Student: How can a small protein grip a surface where greasy helical patches lie among charged side chains and loops? My target is a YecA family protein from Alteromonadaceae, and the minibinder has 80 residues.

Target: MPTRSTSFQQLFIQPEFSCLLPSQMYCRGFIFAVAACPEIPMPESWMPWLIRQDSRPADNTPFDQLAEGLMDGLRQELQVMREGGKLVPDECVWNAEVAERLALSEWLTGLLSAHSQMEPVWQDAWLLAQQHPEQDKGVQKSEDPARRLTRCLKLFSTLANVELALQKRSEDQREQLTENLPKLADQLPSLAKEYVTIAGELSAVLPNQFESFTQPVGAANDPAEGK

Starting binder: MFDYRDSDDYRAFLKFIRPGPPSPEFRKILRELRKKFFKILREENGGTSDTKRLRREWRRIRRKGRRVFGSKDFRDRRRR

Tutor: It has to cover the nonpolar patches while giving nearby polar groups suitable partners. Every structure and binding outcome here comes from computation, not measurement.

Student: With the starting binder as the baseline, what does p.Leu41Glu in helix 2 do?

Tutor: Predicted affinity is essentially unchanged, so the baseline stays. The leucine only grazes target Met42, and the glutamate finds no lasting partner. The binder shifts, gaining some contacts and losing others.

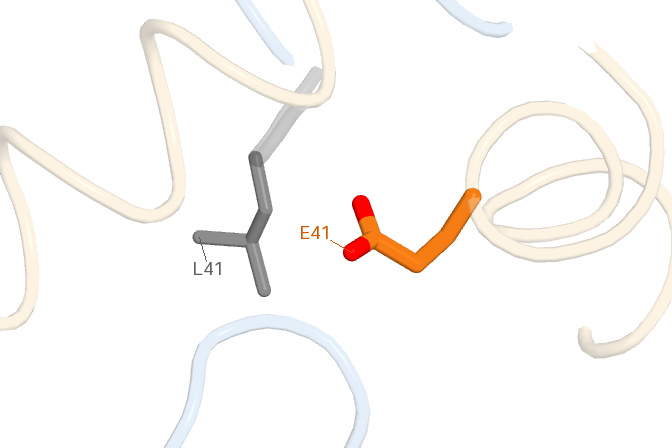
The p.Leu41Glu site, with the old binder overlaid on the new pose, the old side chain gray and the new orange; target residues, blue in close-ups, are too distant to appear. In every panel, a dashed line is a polar contact in that particular model; the text follows the consensus of the predictions, so the two can differ.

Student: And p.Lys36Ser, in the same helix?

Tutor: This mutant is predicted to bind more tightly and becomes the baseline. Lysine lies against target Phe63 and Asp64, forming a salt bridge with the latter. Serine still touches both, but hydrogen-bonds to their backbone and to the Asp64 side chain. A short, well-placed hydroxyl seems to be worth more here than a flexible charge.

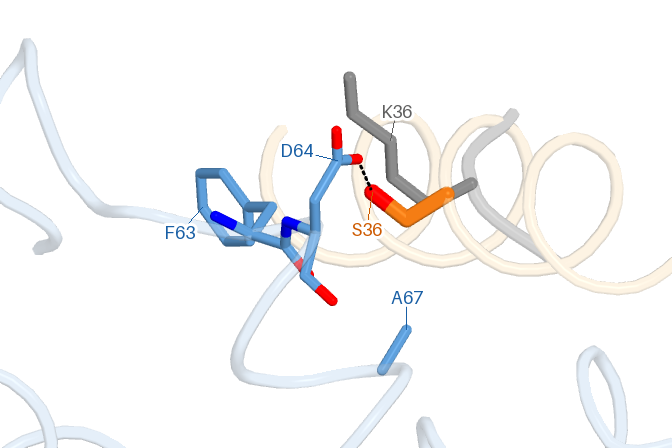
The p.Lys36Ser mutation beside target Phe63, Asp64 and Ala67.

Student: What about p.Ile40Phe, one turn along?

Tutor: Predicted affinity decreases, and we keep the baseline. Isoleucine rests against target Ala67 and Glu68. The ring may be too bulky for that spot, but the mutant's placement is too uncertain to confirm it.

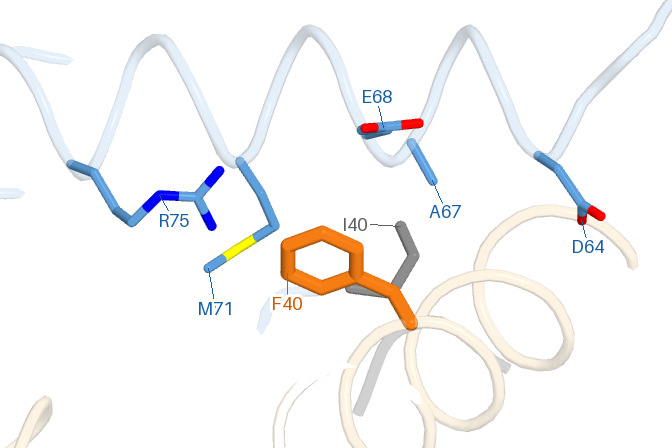
The p.Ile40Phe mutation with target Ala67, Glu68 and Met71.

Student: How does p.Phe26Pro fare, near the start of helix 2?

Tutor: It is predicted to diminish binding and is dropped. Phenylalanine covers target Ile51 and Gln53, whereas the mutant has no reliable pose. Proline probably loses that coverage and may also disturb the helix.

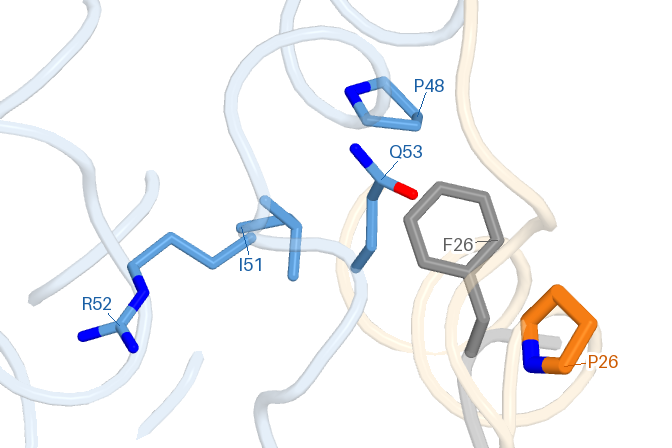
The p.Phe26Pro mutation near target Pro48, Ile51 and Gln53.

Student: What happens with p.Phe38Tyr, also in helix 2?

Tutor: Predicted affinity increases, giving a new baseline. Both rings lean on target Glu44, but tyrosine adds a hydrogen bond, a plausible benefit beside a carboxylate. The pose also shifts, and binder Arg5 gains a salt bridge to target Glu119, so the hydroxyl may not explain everything.

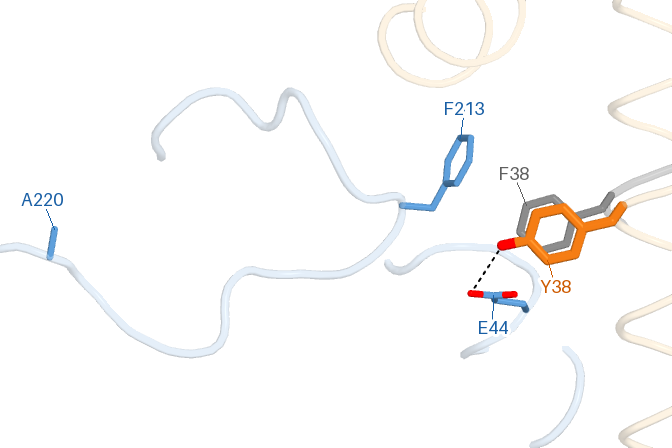
The p.Phe38Tyr mutation with target Glu44, Phe213 and Ala220.

Student: And p.Leu33Glu, midway along that helix?

Tutor: The mutant is predicted to bind far more weakly and is discarded. Leucine nestles among target Met47, Ile51, Leu66 and Ala67. With glutamate, no trustworthy arrangement emerges. The likely reason is the cost of stripping water from a charge in such greasy surroundings.

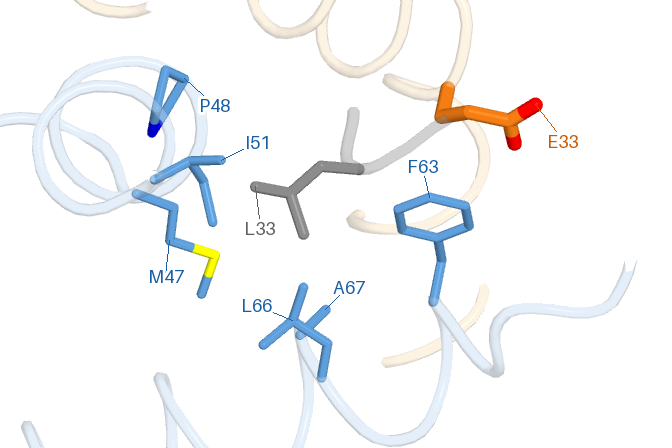
The p.Leu33Glu mutant overlaid on the earlier pose, among target Met47, Ile51, Leu66 and Ala67.

Student: What if p.Gly20Pro, in the loop after helix 1, comes with p.Arg59Lys in helix 3?

Tutor: The pair is predicted to boost binding, and both join the baseline. Glycine hardly reaches target Gln53, while proline settles against target Asp54 and may stiffen the binder's loop. Neither arginine nor lysine holds a steady contact in this comparison. The pose moves too, and neither mutation can be credited alone.

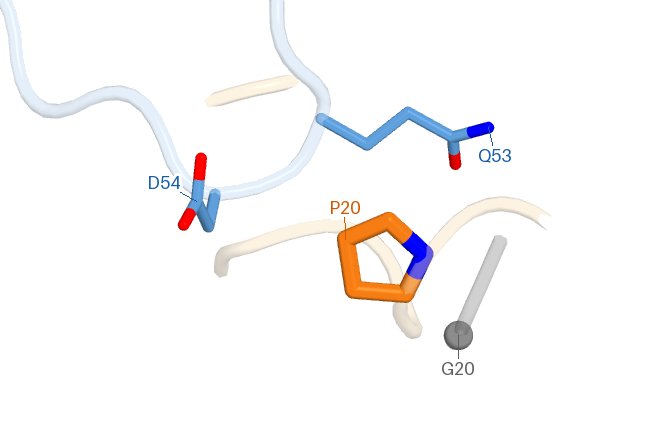
The p.Gly20Pro mutation beside target Gln53 and Asp54.

Student: What does p.Arg60Gln do in helix 3?

Tutor: It makes no clear difference to predicted affinity and is not kept. Arginine touches target Phe213 and glutamine has no stable partner, while binder Tyr4 picks up target His115. The arginine's contact appears dispensable.

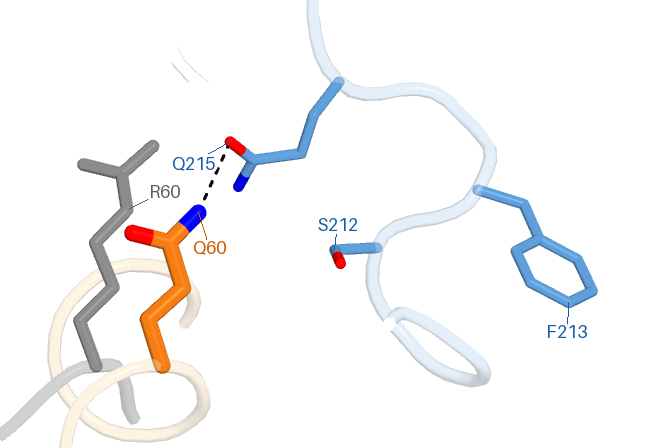
The p.Arg60Gln mutation near target Ser212, Phe213 and Gln215.

Student: And p.Asp9Glu, in helix 1?

Tutor: Predicted binding holds level, so aspartate stays. It forms salt bridges with target Lys154 and Arg169 and a hydrogen bond with Thr158. The longer glutamate keeps the Arg169 bridge but merely touches Lys154. Either acid seems to suit this basic patch.

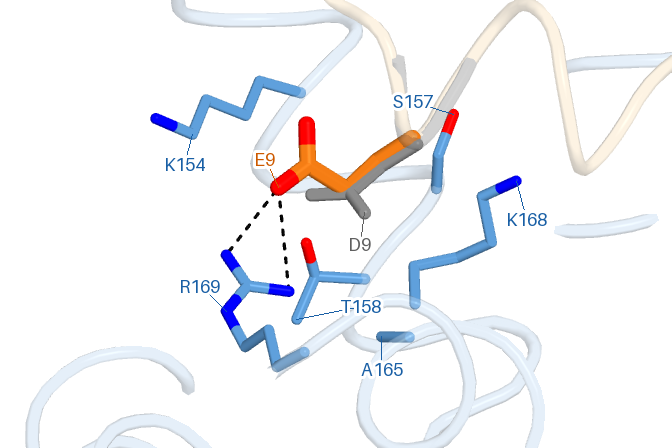
The p.Asp9Glu mutation with target Lys154, Thr158 and Arg169.

Student: Back in helix 2, what about p.Ser36Pro?

Tutor: Predicted affinity decreases sharply, and serine is retained. Its hydroxyl bonds to target Asp64 and the backbone there and at Phe63, whereas the proline mutant cannot be placed with confidence. Lysine also lacks a hydroxyl yet allows a pose, so proline probably does further harm by distorting the helix.

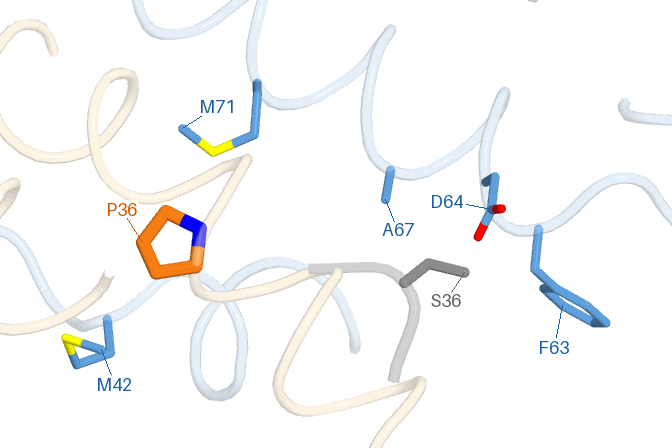
The p.Ser36Pro mutant overlaid on the earlier pose, near target Phe63, Asp64 and Ala67.

Student: How about p.Leu14Ser, in helix 1?

Tutor: The mutant is predicted to bind about as well as the baseline, which stands. Leucine meets target Ser116, and serine lets go of it. Contacts elsewhere are traded as the binder shifts, perhaps offsetting the loss.

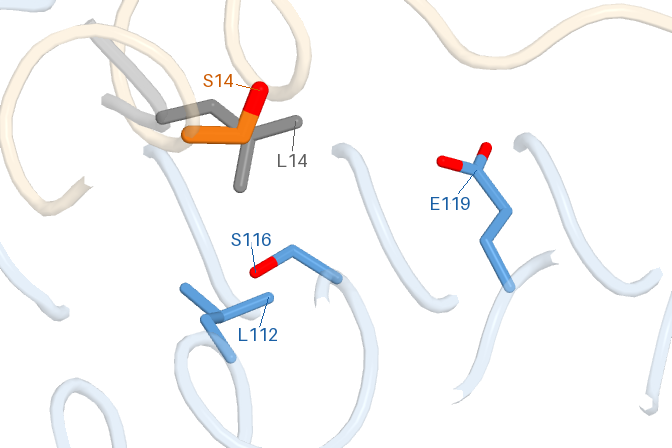
The p.Leu14Ser mutation near target Leu112, Ser116 and Glu119.

Student: And p.Arg67Phe, in the loop after helix 3?

Tutor: Predicted affinity stays much the same, and we leave it out. Arginine has no persistent contact, and the ring just brushes target Arg82 and Val196. A hydrophobic group presumably gains little when it covers so little.

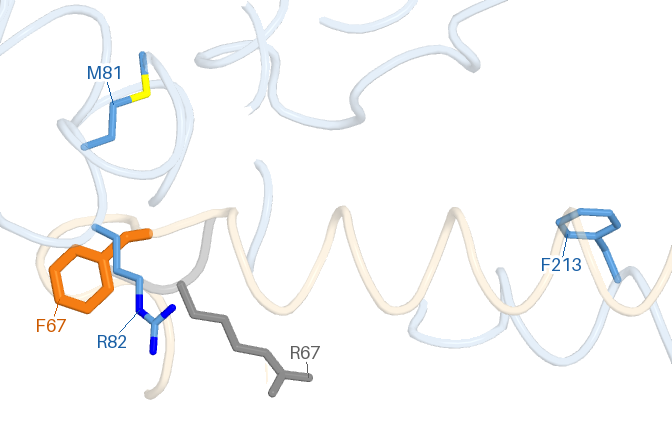
The p.Arg67Phe mutation near target Met81, Arg82 and Phe213.

Student: What follows from p.Phe26Trp together with p.Ile29Leu, both in helix 2?

Tutor: This mutant is predicted to bind more weakly, so neither is adopted. Tryptophan hydrogen-bonds to the backbone of target Pro48 and Ile51, but gives up phenylalanine's nonpolar contact with Ile51. Leucine keeps target Ile51, Pro57 and Phe63 while losing Leu20 and Ser55. Binder Ser23 also loses its backbone bond to target Gln53. The fit may be poorer overall, though either mutation could be responsible.

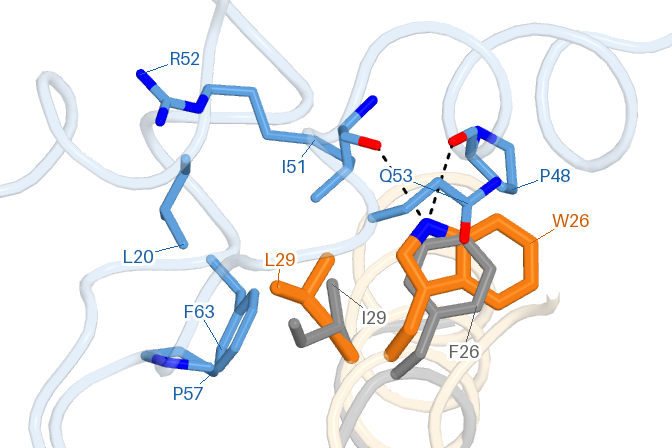
The p.Phe26Trp and p.Ile29Leu mutations among target Leu20, Pro48, Ile51, Pro57 and Phe63.

Student: And p.Ile29Val by itself?

Tutor: Predicted affinity is comparable, and isoleucine remains. Valine keeps target Leu20, Ile51, Pro57 and Phe63, losing only Ser55. A smaller branched side chain apparently fills this hydrophobic patch well enough.

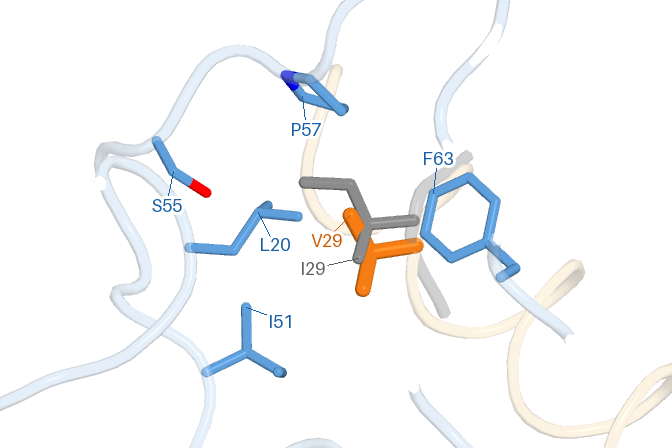
The p.Ile29Val mutation with target Leu20, Ile51, Pro57 and Phe63.

Student: What about p.Arg66Leu, in the loop after helix 3?

Tutor: It is predicted to boost binding and enters the baseline. Arginine hydrogen-bonds to target Ser203 and the backbone of Pro38, while leucine only skims target Arg75 and Leu78. Those contacts don't explain the gain. The shifted pose might: binder Phe26 reaches target Pro48, binder Tyr38 meets target Met42, and binder Trp58 bonds to the backbone of target Ile40.

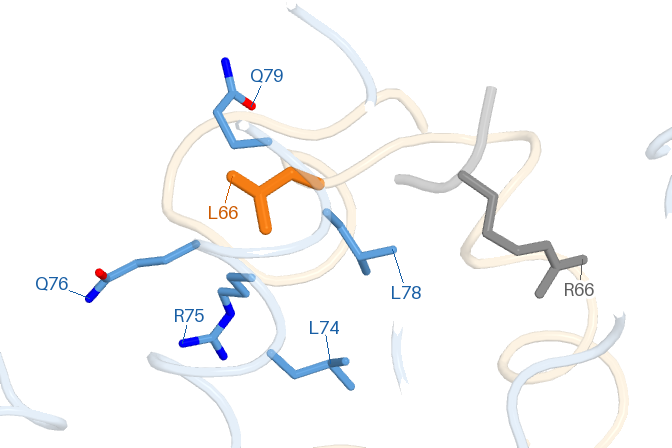
The p.Arg66Leu mutation near target Arg75 and Leu78, with the old binder overlaid on the new pose.

Student: Which design comes out best overall?

Tutor: The one carrying p.Gly20Pro, p.Lys36Ser, p.Phe38Tyr, p.Arg59Lys and p.Arg66Leu. It is predicted to bind far more tightly than the start, with a confidently modelled interface.

Final binder: MFDYRDSDDYRAFLKFIRPPPPSPEFRKILRELRKSFYKILREENGGTSDTKRLRREWKRIRRKGLRVFGSKDFRDRRRR

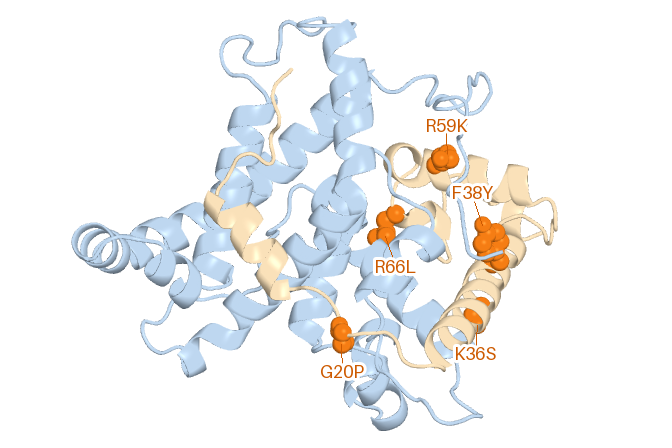
The final complex, with the target pale blue, the binder pale orange and the mutated side chains as orange spheres.

Student: So what does this target want from a binder?

Tutor: The predictions favor a nonpolar face on binder helix 2: Phe26, isoleucine or valine at 29, Leu33 and Ile40, covering the target around Met47, Ile51, Phe63 and Ala67. Beside it, they favor hydroxyls, with binder Ser36 meeting target Asp64 and binder Tyr38 meeting target Glu44. Either acid serves at binder position 9, opposite target Arg169.

Binder Tyr10, Phe13, Phe37 and Trp58 also make broad aromatic contacts, though no mutant tests them. The modelled gains further support binder Leu66 and, as a pair, Pro20 with Lys59.

In the binder, the predictions argue against a charge at 33, proline at 26 or 36, a bulky ring at 40, and tryptophan at 26 combined with leucine at 29.